Designing a nanobody against a PadR domain

The starting design is a nanobody (VHH) modelled with its CDR2 and CDR3 loops against a strand-rich face of the target, the transcription regulator PadR N-terminal domain-containing protein from a Candidatus Aminicenantes bacterium. All structures and binding outcomes here come from computation, and none has been measured.

Target: MRREMTYLSRIEEILLLAIWKLKENAYGIAIRRQVEKDTGISWLSEAIYAPLSRLKDKGYVTSIKAQRSTEKGGRPRIYYQLSPSGLGKLASLQKVNQSLWEGVPDLKKAAENG

Starting design: QVQLQESGGGLVQAGESLRLSCAASGGISSDDAMGWFRQAPGKEREFVASIWWSTGSTYAMDFVKGRFTISRDNSKNTLYLQMNSLKPEDTAVYYCAAGKVVGELDDASKYDYWGQGTQVTVSS

Predicted complex (target, then binder):
Amino acid sequence: MRREMTYLSRIEEILLLAIWKLKENAYGIAIRRQVEKDTGISWLSEAIYAPLSRLKDKGYVTSIKAQRSTEKGGRPRIYYQLSPSGLGKLASLQKVNQSLWEGVPDLKKAAENG
Amino acid sequence: QVQLQESGGGLVQAGESLRLSCAASGGISSDDAMGWFRQAPGKEREFVASIWWSTGSTYAMDFVKGRFTISRDNSKNTLYLQMNSLKPEDTAVYYCAAGKVVGELDDASKYDYWGQGTQVTVSS
């Protein structure tokens, strides 16, 4: 029986990677910055936040609505982390990606030579 | 069925330490989070800290960060909370909880199993 939910959108996969890379520092603005760094593309907040919410609903990401104390009662930050299921999904996608790229040479060199 | 039993509560003076334990029977799933919540008289139940059972990844609220440390011993199916530098405002019943948490890790409604609670009283 084939799993119906093996597919993630490209932005969802990118978000899981960003959260993993940020470790304990994965809050909204940091995640957006990491995604922009990883993709080289400037993203609108909604383009980040909506898929992040869907990853939460799927159980791949959890959040903490904890208020991070500042000296002046600054804005609460929502922190994100991968659930065990989210980490497992990311590991599965890593294997799929490795398989998809098997036998493909350095395409930058191929394009330069071609 | 998972059953949770807390121990280690008591009466202490401000600045002292306590270690809470939560023994789990019936097996904790690898997908589960375990955590500590607390409830002071007249207040809502409050998230303190959690740990993902399979990975050992933790999160603790800022108001206890640096003072409380959550940990686990997989071989004993036991969750711990080391509480240092206790303050009177830490006075509460402390509850152990476990479940497959989806959404918000600090949301008590996401935890399926609960212990009976252990009283911690910190006098000034």
């Amino acid at each position: 029986m084939r799993r119906e939910m093996t597919y993630l959108s490209r932005i969802e996969e990118i978000l899981l990677l960003a959260i993993w890379k940020l470790k304990e520092n994965a809050y909204g603005i940091a995640i957006r910055r990491q995604v922009e760094k990883d993709t080289g593309i400037s993203w609108l907040s909604e383009a980040i936040y909506a898929p992040l919410s869907r990853l939460k609903d799927k159980g791949y990401v959890t959040s903490i609505k904890a208020q991070r104390s500042t000296e002046k009662g600054g804005r609460p930050r929502i922190y994100y982390q991968l659930s065990p299921s989210g980490l497992g999904k990311l590991a599965s996608l890593q294997k799929v990606n490795q398989s998809l790229w098997e036998g493909v040479p350095d395409l930058k060199k191929a394009a330069e030579n071609g | 069925q998972v059953q949770l039993q807390e121990s280690g509560g008591g009466l202490v003076q401000a600045g002292e330490s306590l270690r809470l334990s939560c023994a789990a029977s019936g097996g904790i799933s690898s997908d589960d989070a375990m955590g500590w919540f607390r409830q002071a008289p007249g207040k809502e139940r409050e998230f303190v800290a959690s740990i993902w059972w399979s990975t050992g990844s933790t999160y603790a609220m800022d108001f206890v960060k640096g003072r409380f440390t959550i940990s686990r011993d997989n071989s004993k199916n036991t969750l711990y909370l080391q509480m240092n530098s206790l303050k009177p405002e830490d006075t509460a019943v402390y509850y152990c909880a476990a479940g497959k948490v989806v959404g918000e890790l600090d949301d008590a409604s996401k935890y399926d199993y609960w212990g009976q609670g252990t009283q911690v009283t910190v006098s000034s």

Numbering runs sequentially along each chain, not by an antibody scheme, and residues are the binder's unless marked as the target's. In CDR2, Trp52 rests on target Thr62, Ser83 and Pro84 and hydrogen-bonds to target Gln81, while Tyr59 lies against target Ile64. In CDR3, Gly103 and Leu105 pair backbone to backbone with target Ser63, and Glu104 forms a salt bridge with target Lys56. Leu105 and Asp106 also meet target Ile64, and Asp106 bonds to the backbone of target Lys65.

Each candidate is built from, and compared with, the best design so far, called the incumbent.

1. Q: Is the candidate with Thr55→Ser, Leu105→Tyr and Asp106→Gly predicted to gain or lose affinity? A: It is predicted to lose a great deal, and no reliable pose emerges. Thr55 only grazes target Leu87, so suspicion falls on CDR3. Glycine has no side chain to lay against target Ile64, and tyrosine may crowd the backbone pairing at target Ser63.

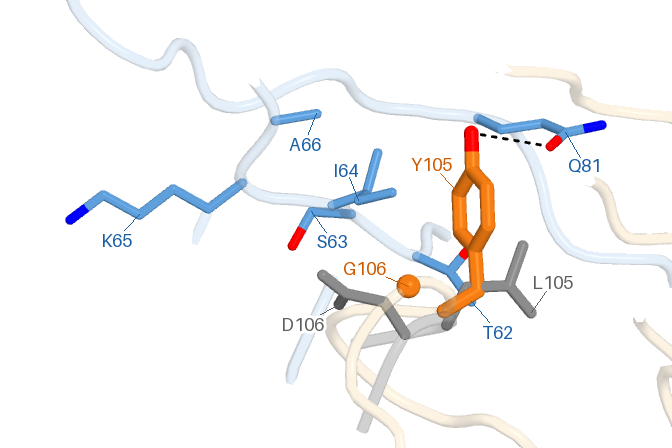
Leu105→Tyr and Asp106→Gly near target Ser63, Ile64 and Lys65, with old side chains gray, new ones orange and target residues blue. These views use one predicted model apiece and draw its polar contacts as dashes; the description keeps to bonds found in a majority of the models.

2. Q: Are Ser30→Gly, Glu104→Leu and Leu105→Phe expected to give the target a stronger partner? A: No, a far weaker one is predicted, with its placement uncertain. Leucine cannot replace the charge that Glu104 offers target Lys56, and phenylalanine puts a rigid ring beside the paired backbones. Either could matter more than Ser30, which merely brushes target Pro84.

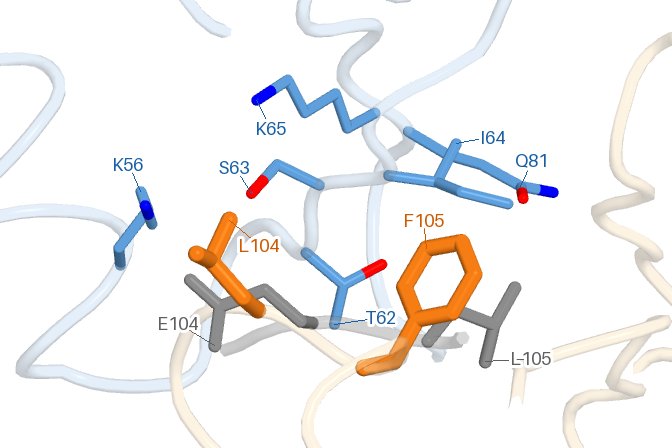
Leu105→Phe and Glu104→Leu near target Lys56, Ser63 and Ile64.

3. Q: Where does the candidate with Asp31→Asn, Glu104→Asp and Lys110→Gly land relative to the incumbent? A: Far below it in predicted binding, without a dependable pose. Aspartate keeps the negative charge but may be too short to reach target Lys56. Asp31 and Lys110 have little or no target contact, though glycine at 110 could loosen CDR3.

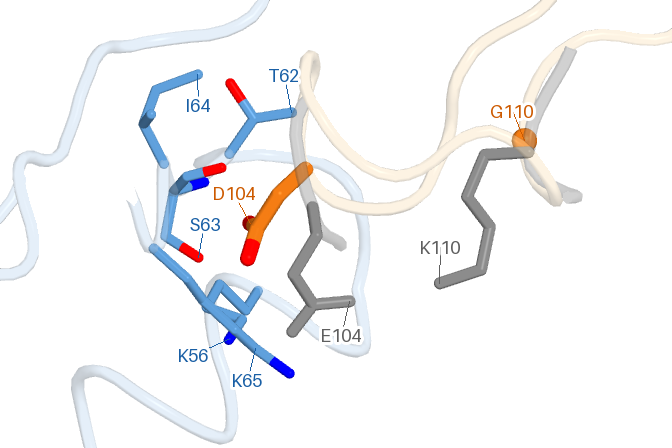
Glu104→Asp and Lys110→Gly, overlaid on the incumbent's pose, with target Lys56 and Ser63.

4. Q: With Ser30→Val, Trp52→Val and Tyr59→Val, is the nanobody expected to bind less or more avidly? A: Much less avidly, the prediction says, and no clear pose is found. Valine can neither cover the surface under Trp52 nor supply its hydrogen bond to target Gln81. At 59 it may also fall short of target Ile64.

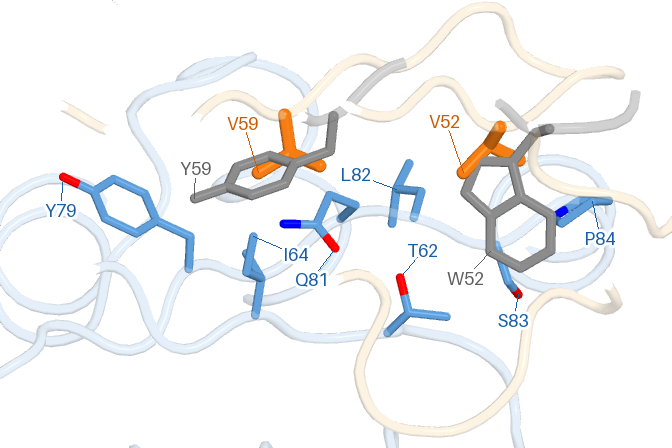
Trp52→Val and Tyr59→Val near target Thr62, Ile64, Gln81 and Pro84.

5. Q: Would the candidate with Val102→Ile, Leu105→Gly and Asp106→Ile be preferred for engaging the target? A: No, the incumbent is expected to bind far better, and the candidate's pose is unresolved. Val102 is peripheral. Glycine at 105 may leave the paired backbone too flexible, while isoleucine lacks the polar group with which Asp106 can bond to target Lys65.

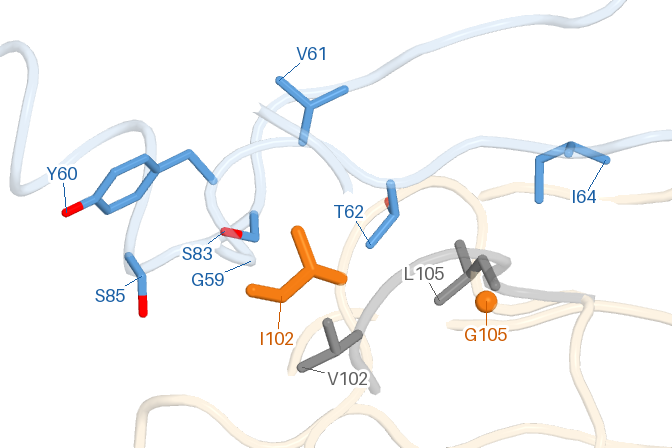
Val102→Ile and Leu105→Gly, overlaid on the incumbent's pose, near target Gly59, Thr62 and Ile64.

6. Q: Do Ser30→Tyr, Gly103→Pro and Leu105→Pro raise or lower the predicted affinity? A: They are predicted to lower it sharply, leaving no trustworthy pose. Gly103 and Leu105 both bond to target Ser63 through their backbones. Proline has no amide hydrogen and restricts the chain, so it plausibly disrupts that pairing.

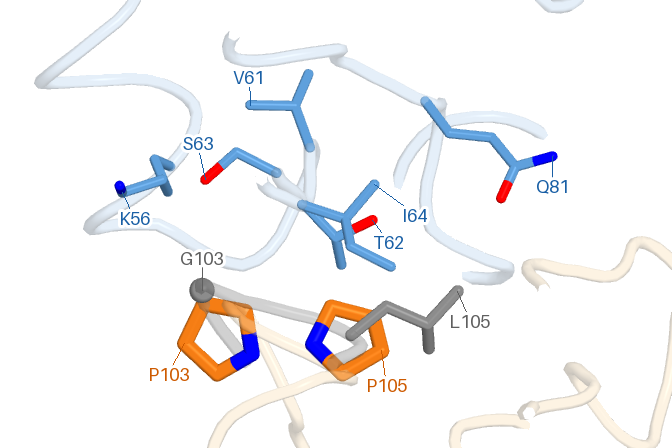
Gly103→Pro and Leu105→Pro near target Thr62, Ser63 and Ile64.

7. Q: Are Trp52→Ser, Thr55→Arg and Gly103→Asn predicted to make a stronger partner? A: No, a much weaker one is computed, and it has no settled position. Serine gives up the broad ring covering target Thr62, Ser83 and Pro84, and arginine brings a charge toward nonpolar target Leu87. Asparagine's share at 103 cannot be separated.

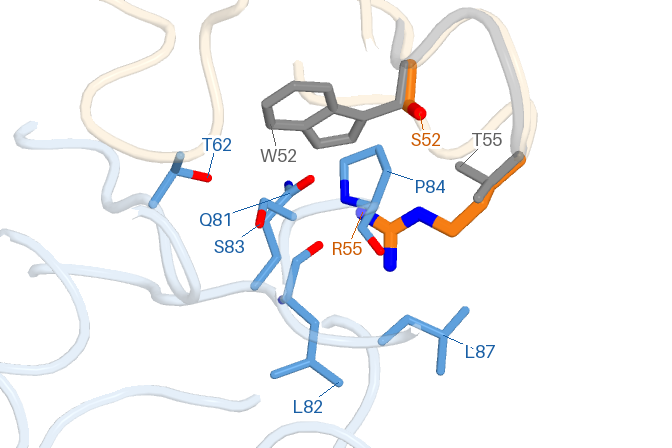
Trp52→Ser and Thr55→Arg, overlaid on the incumbent's pose, near target Gln81, Pro84 and Leu87.

8. Q: Where do Thr55→Tyr, Thr58→Ser and Tyr59→Leu place the design? A: Above the incumbent in predicted binding, so all three carry forward. Where threonine only grazes target Leu87, Tyr55 lies against target Pro84 and Leu87 and bonds to the backbone of target Leu82. Ser58 turns a slight contact with target Gln81 into a backbone hydrogen bond. Leu59 keeps target Ile64 and adds target Glu24, Tyr79 and Gln81.

Nearby, Trp52 gains packing against target Gln81 and a bond to the backbone of target Leu82, and framework Phe47 meets target Ile64 as Leu105 leaves it. A closer fit across CDR2 probably explains the gain, though no single replacement can be credited.

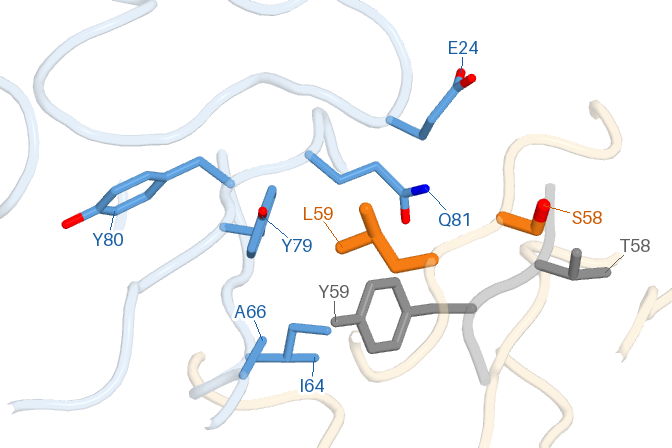
Tyr59→Leu and Thr58→Ser near target Glu24, Ile64, Tyr79 and Gln81.

9. Q: Is the candidate with Val102→Lys, Gly103→Asp and Leu105→Ser expected to bind less or more avidly? A: More avidly, by prediction, and it becomes the incumbent. Positions 103 and 105 keep their backbone bonds to target Ser63, and Lys102 remains peripheral. Framework Met61 shifts from target Lys65 to Gln67. The contacts do not explain the gain: Ser105 gives up leucine's packing against target Thr62, and Asp103 sits near the like charge of target Asp57.

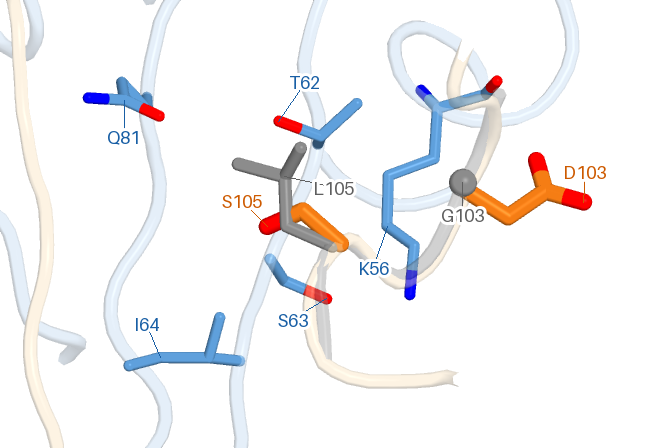
Gly103→Asp and Leu105→Ser near target Lys56, Thr62 and Ser63.

10. Q: Would Ser57→Asn, Leu59→Tyr and Ser105→Leu be preferred over the incumbent? A: No, the incumbent is predicted to bind much better. Ser57 hydrogen-bonds to target Gln81 through both backbone and side chain, whereas asparagine only skims it. Tyr59 misses target Tyr79, Trp52 loses its packing against target Gln81, and framework Glu46 loses a salt bridge to target Arg68. Leu105 regains target Ile64, but the looser hold around target Gln81 may outweigh that.

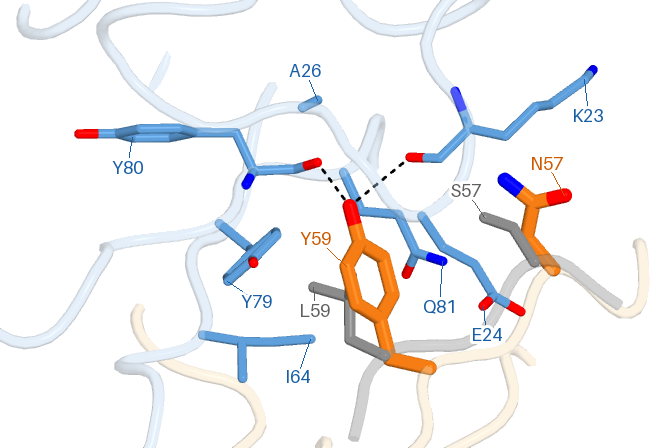
Leu59→Tyr and Ser57→Asn near target Glu24, Ile64, Tyr79 and Gln81.

11. Q: Does predicted affinity rise or fall with Ser57→Pro, Asp103→Glu and Asp106→Pro? A: It is expected to fall steeply, with no credible pose. Proline removes the hydroxyl and amide hydrogen that Ser57 can offer target Gln81, and at 106 it lacks aspartate's polar group for target Lys65. Glutamate keeps a negative charge at a position near target Asp57.

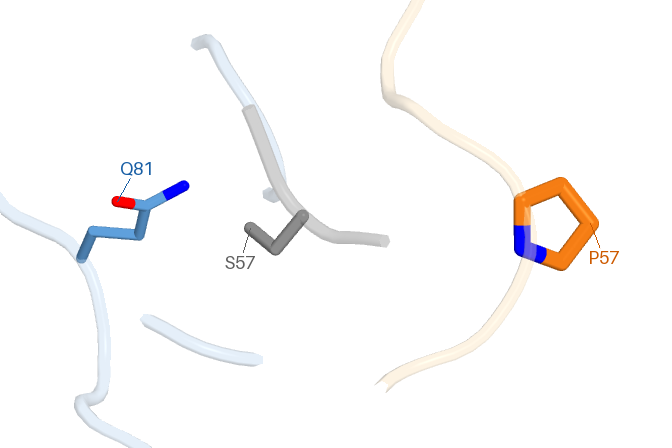
Ser57→Pro, overlaid on the incumbent's pose, beside target Gln81.

12. Q: Are Ser30→Thr, Tyr55→Phe and Asp103→Gly expected to give the target a stronger partner? A: Yes, a stronger one is predicted, and it takes over as incumbent. Gly103 keeps the backbone bond to target Ser63 without a charge near target Asp57, which may relieve repulsion. Phe55 loses tyrosine's contact with target Trp20 and its bond to target Leu82, but keeps target Pro84 and Leu87 and adds target Ser83. The hydroxyl therefore seems dispensable. Thr30, like serine, just brushes target Pro84.

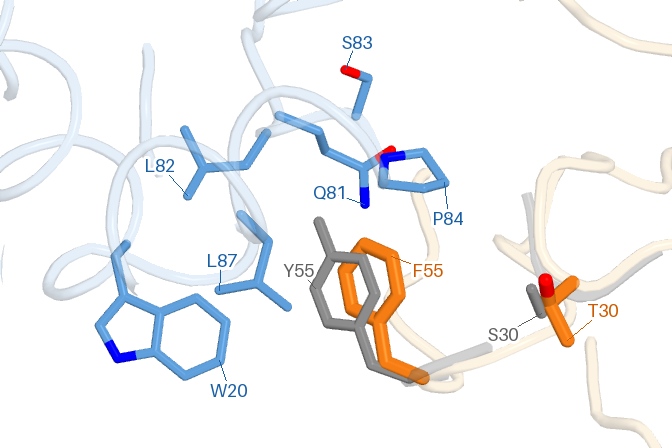
Tyr55→Phe and Ser30→Thr near target Ser83, Pro84 and Leu87.

13. Q: Where does the candidate with Phe55→Leu, Gly103→Lys and Glu104→Pro land? A: Far below the incumbent in modelled binding, with its pose in doubt. Leucine offers target Pro84 and Leu87 less flat surface than a ring does. Proline forfeits the salt bridge to target Lys56, which the new lysine might also repel.

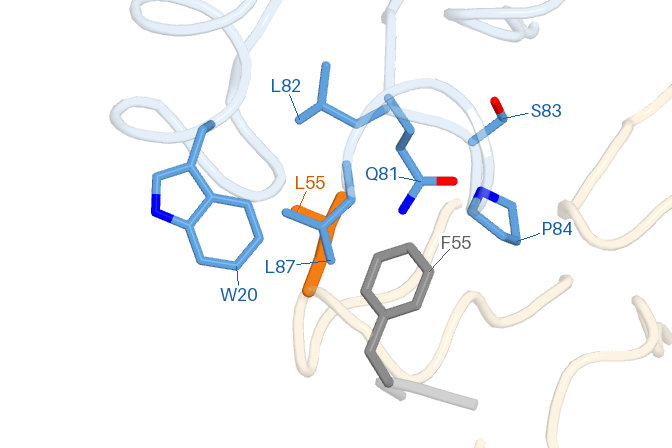
Phe55→Leu, overlaid on the incumbent's pose, near target Ser83, Pro84 and Leu87.

14. Q: With Ser54→Pro, Leu59→Pro and Lys102→Arg, is modelled binding less or more avid? A: Far less avid, according to the prediction. Pro59 keeps target Tyr79 but loses target Glu24, Ile64 and Gln81, and Pro54 loses serine's light touch on target Pro84. Trp52's bond to target Gln81 and the Glu46 salt bridge also go. New bonds from Arg102 and Ser105 to the backbones of target Asp57 and Ser63, respectively, apparently cannot compensate.

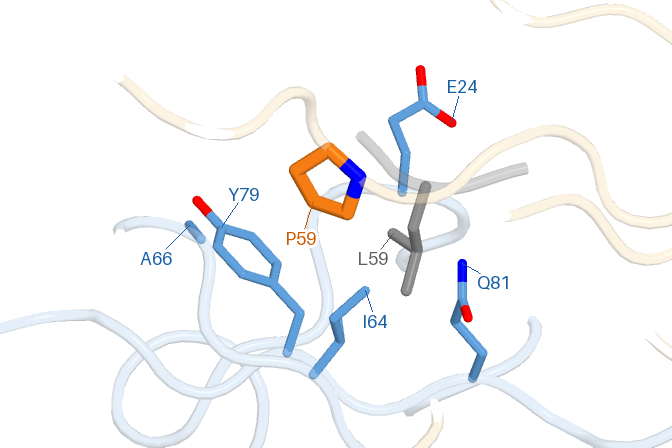
Leu59→Pro near target Glu24, Ile64, Tyr79 and Gln81.

15. Q: Would the candidate with Asp31→Glu, Ser58→Gly and Asp106→Ile be preferred? A: No, the incumbent is expected to bind far better, and the candidate cannot be placed reliably. Glycine may loosen the backbone that bonds to target Gln81. Isoleucine suits target Ile64 chemically but cannot mimic aspartate's bond to the backbone of target Lys65. Position 31 lies at the rim.

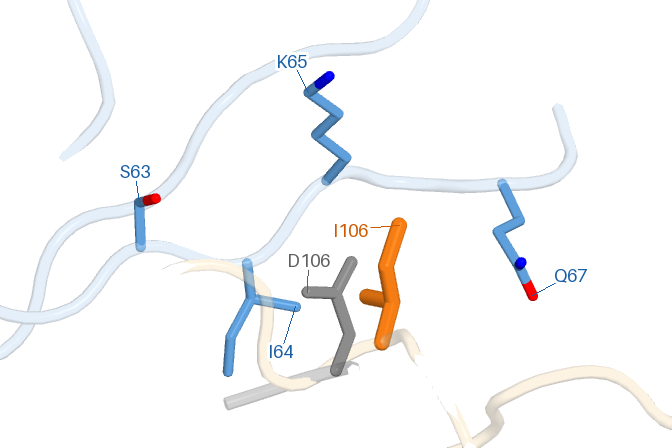
Asp106→Ile near target Ser63, Ile64 and Lys65.

16. Q: Is the candidate with Trp52→Tyr, Leu59→Phe and Gly103→Leu predicted to gain or lose affinity? A: It is expected to lose heavily, and no convincing pose appears. Tyrosine is aromatic but may not reproduce tryptophan's coverage or its bonds to target Gln81 and Leu82. Phenylalanine may fit the site at 59 less well, and leucine adds bulk beside the pairing with target Ser63.

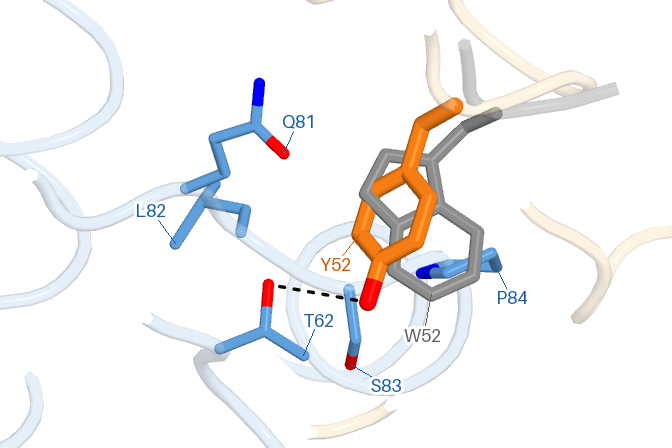
Trp52→Tyr near target Thr62, Gln81, Leu82 and Pro84.

17. Q: Are Ser58→Asp, Leu59→Ile and Ser105→Asp expected to make a stronger partner? A: No, a far weaker one is predicted, with no firm pose. The aspartates put charges at positions that bond through their backbones to target Gln81 and Ser63, where shedding water could be costly. Isoleucine branches closer to the backbone than leucine and may fit poorly between target Ile64 and Tyr79.

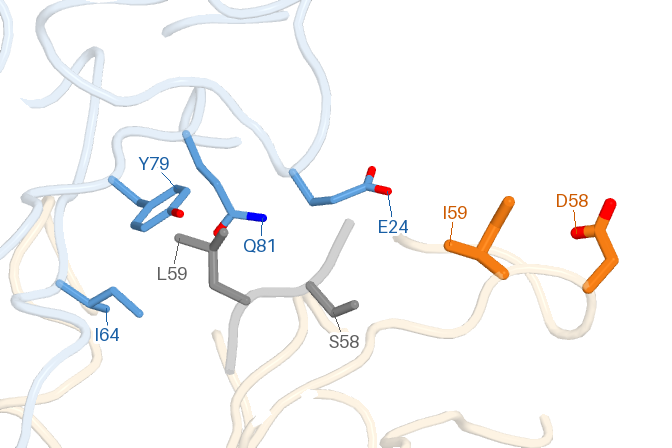
Leu59→Ile and Ser58→Asp, overlaid on the incumbent's pose, near target Ile64, Tyr79 and Gln81.

The best design overall is candidate 12, which has a confidently modelled interface and is predicted to bind far better than the start. It carries Ser30→Thr, Thr55→Phe, Thr58→Ser, Tyr59→Leu, Val102→Lys and Leu105→Ser, with glycine restored at 103.

Final design: QVQLQESGGGLVQAGESLRLSCAASGGISTDDAMGWFRQAPGKEREFVASIWWSFGSSLAMDFVKGRFTISRDNSKNTLYLQMNSLKPEDTAVYYCAAGKVKGESDDASKYDYWGQGTQVTVSS

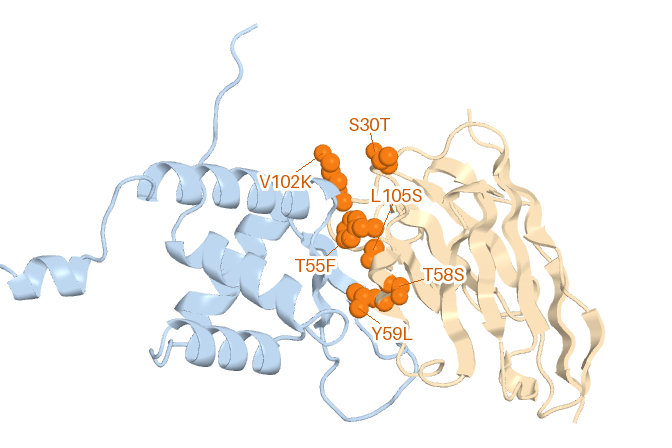
The final complex, with the target pale blue, the binder pale orange and side chains that differ from the start as orange spheres.

What does this target want from a binder? Because replacements always come in groups, each preference is an inference. In CDR2, the predictions favor tryptophan at 52 across target Thr62 and Gln81 to Pro84, and an aromatic ring at 55 over target Pro84 and Leu87. They favor small serines at 57 and 58 bonding to target Gln81, and leucine at 59 among target Glu24, Ile64, Tyr79 and Gln81.

In CDR3, they favor backbone pairing with target Ser63 through glycine at 103 and serine at 105, with glutamate at 104 for target Lys56 and aspartate at 106 for target Ile64 and Lys65. The framework adds Phe47 against target Ile64, Glu46 paired with target Arg68, and residues 61 to 63 along the loop from target Ala66 to Arg68.

The predictions weigh against proline in these CDR segments, smaller side chains at 52, bulky ones at 103, rings at 105, and giving up the acidic side chains of Glu104 and Asp106.